User: The target is acylphosphatase from a Vulcanimicrobiota bacterium, and the binder is a nanobody, numbered sequentially along its chain.
Target: MRERRNVRIRGGVQGVFFRATVRRIASRYDVHGFVRNVGTDVVEIEAEGAAEVVNAFIADVLAHPPPGARIDDLRSEAVAVLRETGFCVKADLRMRAGE
Starting nanobody: QVQLVESGGGSVQAGGSLRLSCAASGNVGNILIQGWFRQAPGKEREGVAALVISNGKAYYADSVKGRFTVSLDNAKNTVYLQMNSLKPEDTALYYCAALVYLPRPGGGKPTEELYWGQGTQVTVSA

Folding the sequences together gives this model.
Amino acid sequence: MRERRNVRIRGGVQGVFFRATVRRIASRYDVHGFVRNVGTDVVEIEAEGAAEVVNAFIADVLAHPPPGARIDDLRSEAVAVLRETGFCVKADLRMRAGE
Amino acid sequence: QVQLVESGGGSVQAGGSLRLSCAASGNVGNILIQGWFRQAPGKEREGVAALVISNGKAYYADSVKGRFTVSLDNAKNTVYLQMNSLKPEDTALYYCAALVYLPRPGGGKPTEELYWGQGTQVTVSA
């Protein structure tokens, strides 16, 4: 069954080619969605596909962080399926209003 | 609700082998992915290996591929990291980690979170 997960990885994950690495890994799986920076220390991934394929993709990301990356925690939750195609890097999302 | 305890660290000469263990307790049926990370002195913690629990498929960092193997003993709720052909650059504090499914009472939206063990030291001398 098709599912979509919003995954947030916190740590030293920005400025180390993390988004590019995630995009490259995603190309090996039937997963769709996006990756982007959030705030100063989060990489957000949305991944849509079969549950087992999404799990495999996440495991691959955890085993292959780019050099210099530090993963401090990972949280995810189910979100509504969008039936999106492709996997892209999205523009950064700022966390603080009025900065 | 998941506790992870690593063991099996120690000192070994280059070319040697060690087997690390990560015993899980608590809501172990909710573990989706179990992995190993390491942190060498003066470096950031890096991923080493990950295992998808439902199908047993393992993923490895390029630096350890062909030398390290992850396996699962379901009866003991324990994941192992077999480390062969060890090199001085493998010297690090090794952490077990688990991505755990967290169902919500009352039918709320479930989440998944990464849990960490305390770490076990591996030292490889030339």
Structures and binding effects alike are computed from models here, and no experiment has tested them. Take the mutation L to V at position 114, in CDR3. What does it do?

Advisor: In the starting design, L114 packs on the target's D73 and L74, and its backbone pairs with the backbone of L74, a strand residue. The V variant brings a large predicted loss, so the starting design remains the incumbent. The model no longer places V114 with confidence. V is also hydrophobic but smaller, so it probably fills less of the space beside L74.

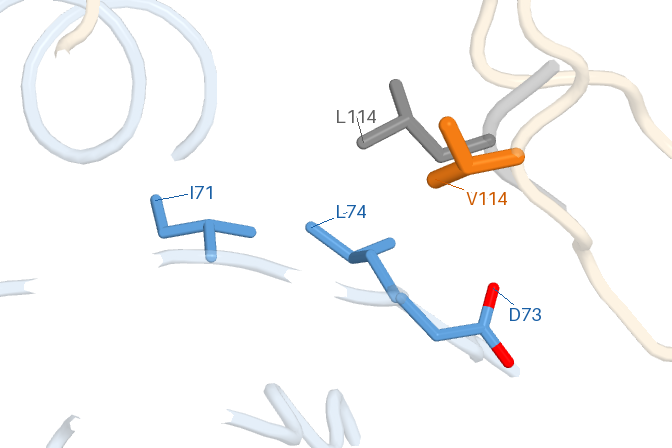
Close-up of L to V at position 114 with target residues I71, D73 and L74; the old side chain is gray, the new one orange and the target blue. The close-ups each come from a single predicted structure, whose polar contacts are dashed; the text goes by what most predictions agree on, which may be fewer bonds.

User: L99 is also in CDR3 and also packs on the target's L74. What if it goes from L to W?

Advisor: Predicted affinity is far lower, and the incumbent stays. No reliable placement emerges for W99, so there are no new contacts to read. W is hydrophobic like L but much bulkier, and a likely reason is that this spot has no room for it.

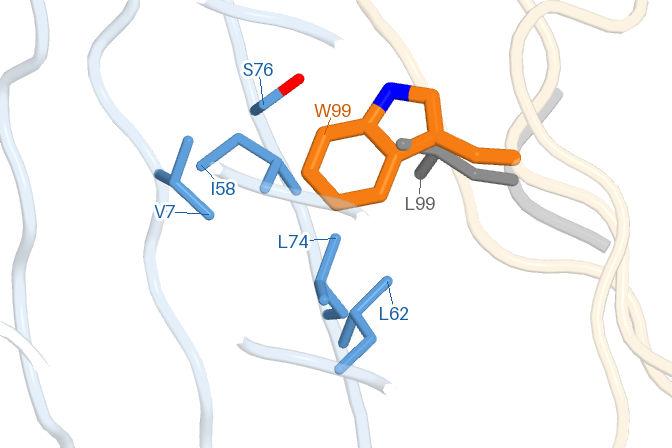
Close-up of L to W at position 99, with target residues V7, I58, L62, L74 and S76.

User: And A to Y at position 50, in CDR2?

Advisor: A50 is a small residue resting against A59, on a helix of the target. Changing it to Y gives a plain predicted loss, and the incumbent is kept. The model is unsure where Y50 sits. Two small alanines can lie close together, and a large aromatic ring probably crowds that contact.

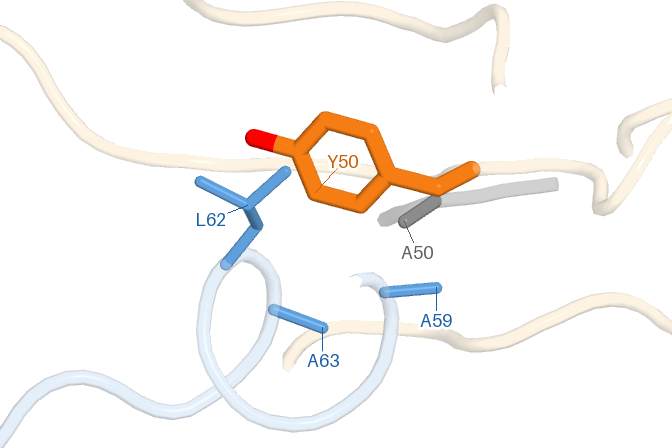
Close-up of A to Y at position 50, with target residues A59, L62 and A63.

User: Consider G to N at position 107, in CDR3. Does G107 touch the target at all?

Advisor: Not steadily. With N there, predicted affinity is about the same, so the mutation isn't carried forward. N107 has no steady contact either, which fits the flat result: a polar side chain can add little where it meets nothing.

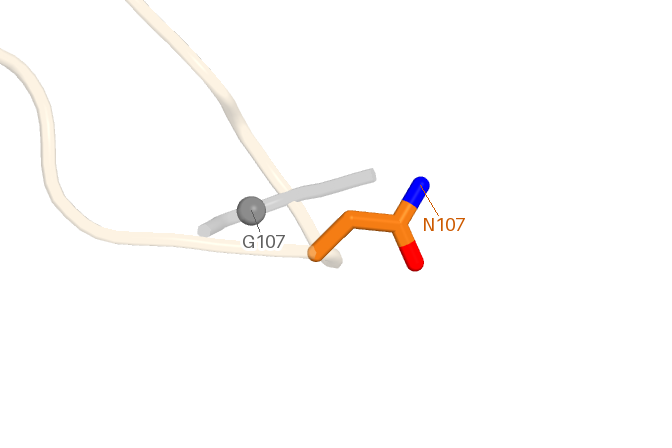
Close-up of G to N at position 107, with the old binder laid onto the new pose and no target residue close enough to be drawn.

User: L32 in CDR1 only grazes the target's R5. What happens with L to D?

Advisor: The variant shows a predicted loss, and L32 stays in the incumbent. D is negative and R5 positive, so an attraction might seem likely, but the model finds no dependable position for D32. The contacts don't settle why. One possibility is that a charged side chain suits this spot less well than a hydrophobic one.

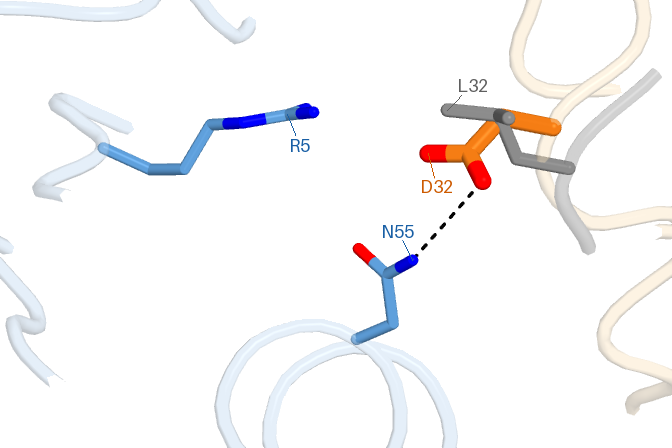
Close-up of L to D at position 32, with target residues R5 and N55.

User: Two positions earlier, N30 has no steady contact with the target. What about N to K?

Advisor: This one is a predicted gain, so K30 is carried forward in a new incumbent. The contacts don't explain it, because K30 doesn't steadily touch the target either. The one change listed elsewhere looks unhelpful: the binder's R104 now lies near the target's R75, and both are positive.

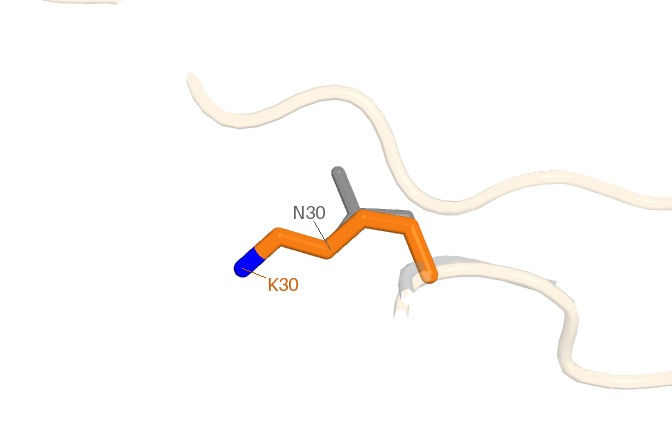
Close-up of N to K at position 30, with no target residue close enough to be drawn.

User: Now E to F at position 112, in CDR3. What is E112 doing in the incumbent?

Advisor: It forms a salt bridge with R5 and a hydrogen bond to S76, and its backbone pairs with that of S76. Replacing it with F causes a large predicted loss, and the incumbent stands. F112 can't be placed with confidence. F has neither the charge nor the polar group of E, so it can't stand in for E's side-chain bonds.

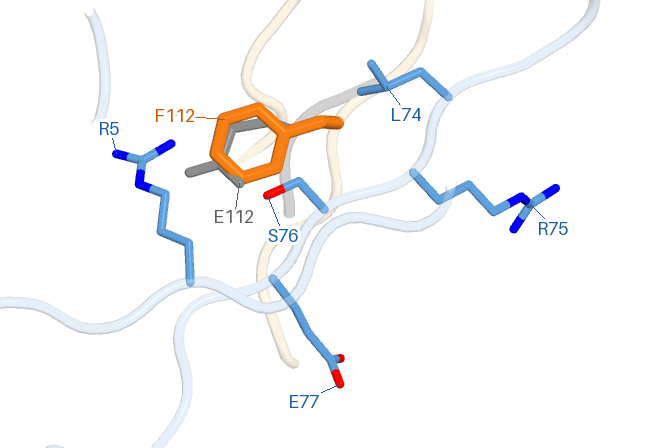
Close-up of E to F at position 112, with target residues R5, L74, R75, S76 and E77.

User: Back at position 114, L still packs on the target's L74 and pairs with its backbone. How does A do there?

Advisor: Predicted affinity drops sharply, and L114 is retained. The pose around A114 is uncertain. A is smaller still than V, which fits the idea that this position needs a side chain large enough to cover L74.

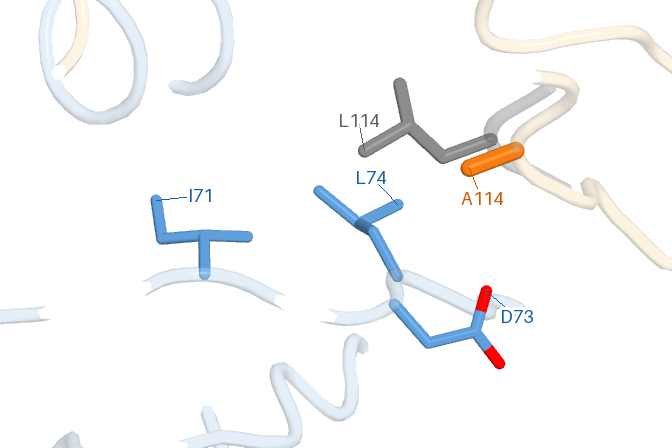
Close-up of L to A at position 114, with target residues I71, D73 and L74.

User: In CDR2, V52 makes only slight contact with N55, A56 and A59 on the target's helix. What does V to P do?

Advisor: It leaves predicted affinity about where it was, so V52 remains. The contacts do shift: P52 packs on A59, the binder's Y59 gains a hydrogen bond to the target's Y29, and R104 is no longer close to R75. These look favorable, yet no predicted gain follows, and the contacts don't say what offsets them.

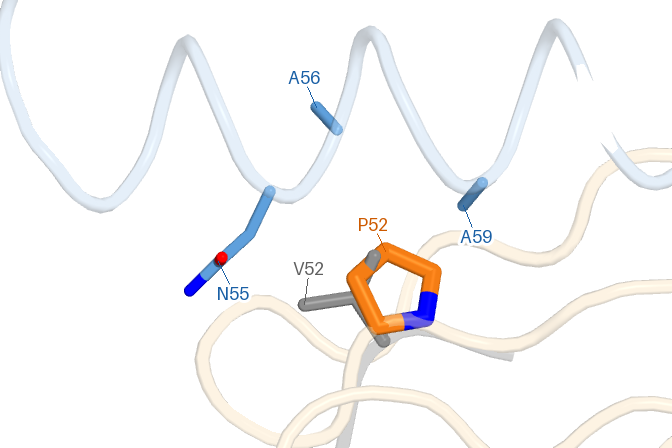
Close-up of V to P at position 52, with target residues N55, A56 and A59.

User: R104 in CDR3 sits near the target's R75, positive beside positive. Does R to G help by removing that charge?

Advisor: There is no clear predicted change, and the incumbent keeps R104. G104 has no steady contact with the target. The repulsion between the two arginines is probably weak here, or balanced by something the contacts don't show.

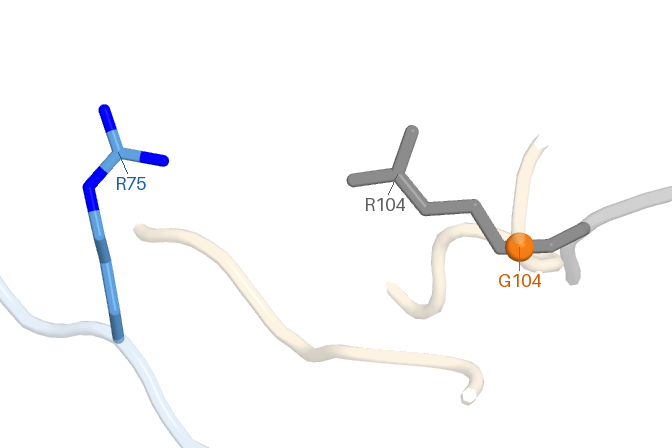
Close-up of R to G at position 104, with target residue R75.

User: I33, in CDR1, packs on the target's N55, I58 and A59. What about I to Q?

Advisor: A large predicted loss follows, and I33 stays. The model can't settle Q33 in place. I is hydrophobic and Q is polar, so Q is probably a poor partner for I58 and A59.

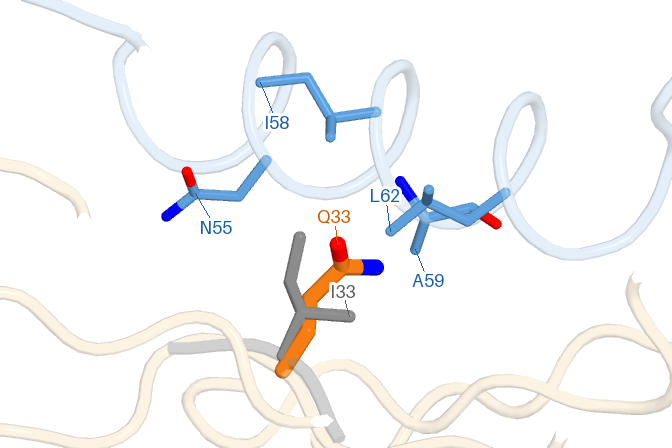
Close-up of I to Q at position 33, laid onto the earlier design's pose, with target residues N55, I58, A59 and L62.

User: Position 112 again, where E bridges to R5 and bonds to S76. Suppose E becomes Q, which is similar in size but uncharged?

Advisor: Predicted affinity hardly moves, and the incumbent keeps E112. The salt bridge with R5 is gone, but Q112 keeps both the side-chain hydrogen bond to S76 and the backbone pairing, and it packs on S76. This suggests that polarity matters more than charge at this position.

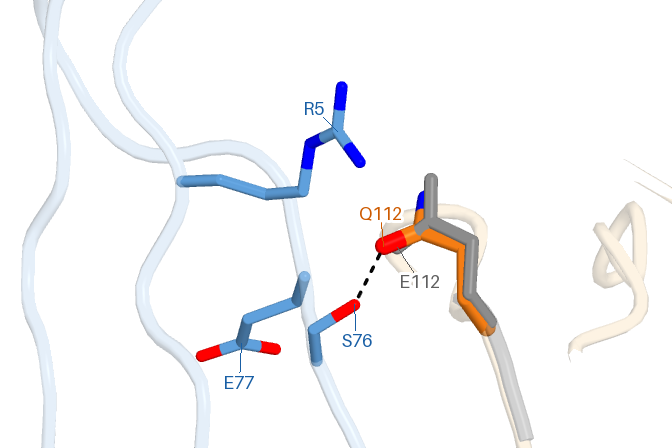
Close-up of E to Q at position 112, with target residues R5, S76 and E77.

User: And E to P at the same position, with the same contacts at stake?

Advisor: The P variant is predicted to bind far more weakly, so E112 is kept. P112 has no trustworthy placement. Like F, P has no polar side chain to bond with S76, which may be part of the reason.

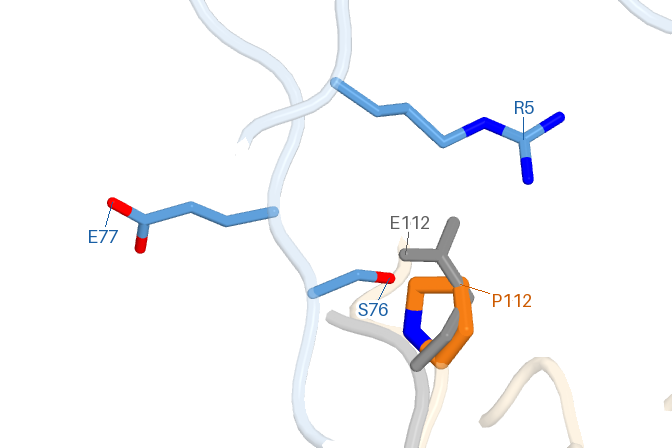
Close-up of E to P at position 112, with target residues R5, S76 and E77.

User: At position 32, L lightly touches R5 and N55. What if it becomes I, another hydrophobic residue of the same size?

Advisor: The result is a large predicted gain, and I32 joins K30 in a new incumbent. I32 now packs on N55. The two side chains differ only in shape, so the branching of I may suit this spot better, though one improved contact hardly accounts for so large an effect.

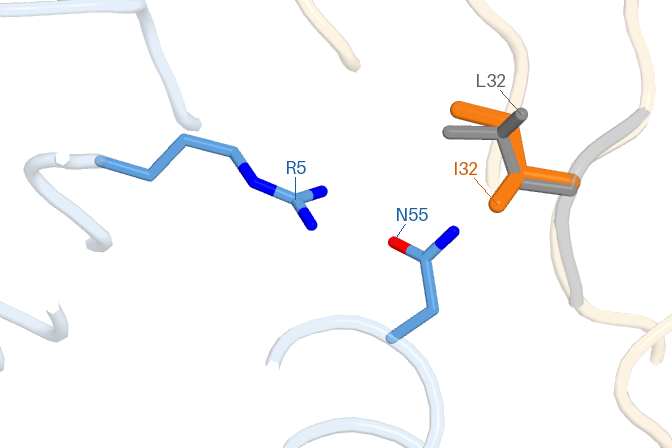
Close-up of L to I at position 32, with target residues R5 and N55.

User: What about L to N at position 114, where L packs on L74 and pairs with its backbone?

Advisor: Predicted affinity is much lower, and L114 holds its place. The model gives no firm position for N114. N is close to L in size but polar, so it is probably a poor match for the hydrophobic L74.

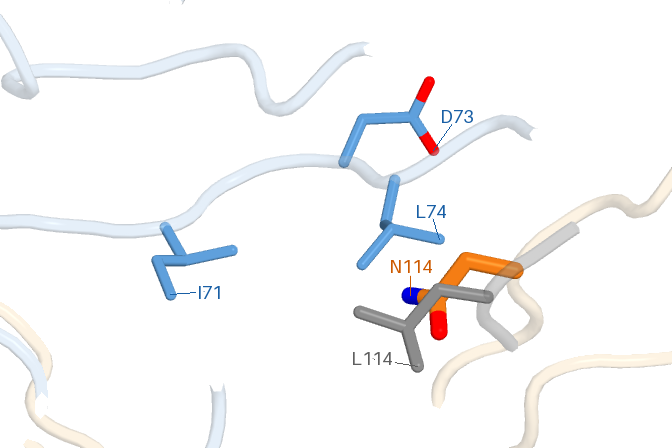
Close-up of L to N at position 114, with target residues I71, D73 and L74.

User: T111, in CDR3, makes only light contact with the target's R75, S76 and E77. How does T to Y fare?

Advisor: The Y variant shows a predicted gain and becomes the incumbent. Y111 packs on R75, and the binder's R104 now forms a salt bridge with the target's E77 while staying near R75. The larger aromatic side chain probably offers R75 more surface than T did.

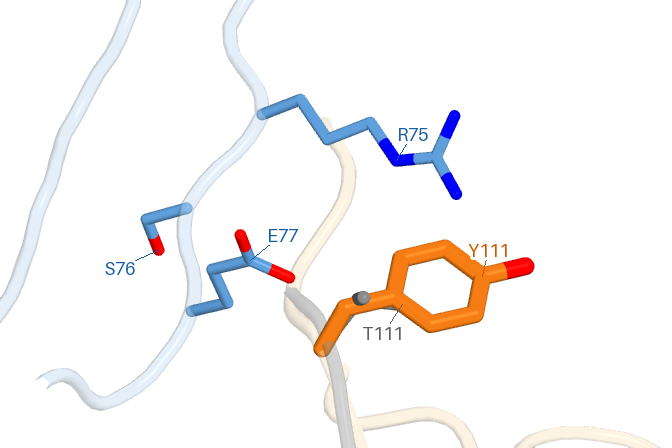
Close-up of T to Y at position 111, with target residues R75, S76 and E77.

User: So which design is best overall?

Advisor: The one carrying N to K at position 30, L to I at 32 and T to Y at 111. Its predicted affinity is far higher than the starting design's, and its interface is modeled with confidence.
Final nanobody: QVQLVESGGGSVQAGGSLRLSCAASGNVGKIIIQGWFRQAPGKEREGVAALVISNGKAYYADSVKGRFTVSLDNAKNTVYLQMNSLKPEDTALYYCAALVYLPRPGGGKPYEELYWGQGTQVTVSA

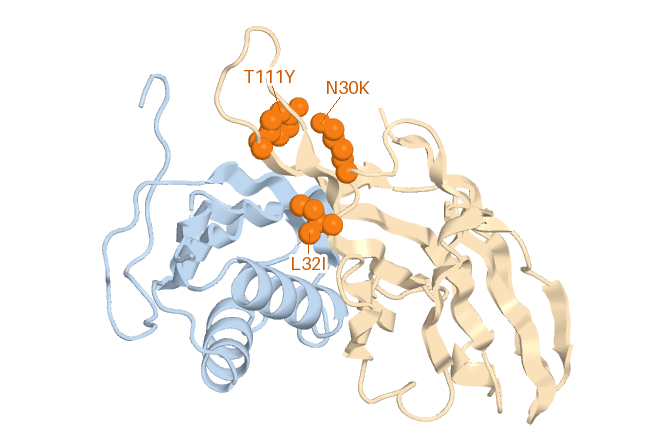
The whole final complex, with the target pale blue, the binder pale orange and the side chains that differ from the start shown as orange spheres.

User: What does this target want from a binder?

Advisor: The predictions favor a hydrophobic patch against the target's helix and a CDR3 that pairs with its strand. On the helix side, position 33 favors a hydrophobic residue such as I over polar Q. Position 32 favors I over L, and D does worse than L. Position 50 favors a small residue; Y is predicted to hurt.

Along the strand, position 114 favors L, since smaller V and A and polar N all bring large predicted losses. Position 99 also favors L over bulky W. Position 112 favors a polar side chain that can bond with S76: E and Q score alike, while F and P are best avoided. Position 111 favors Y, which packs on R75.

Some positions leave more freedom. N at 107, P at 52 and G at 104 make little predicted difference, though R104 was tested before Y111 and its salt bridge with E77 appeared. K at 30 is favored for reasons the contacts don't show. In the final model, E44 and R45 also form salt bridges, with the target's R70 and D72, but no variant tests them, so their importance remains open.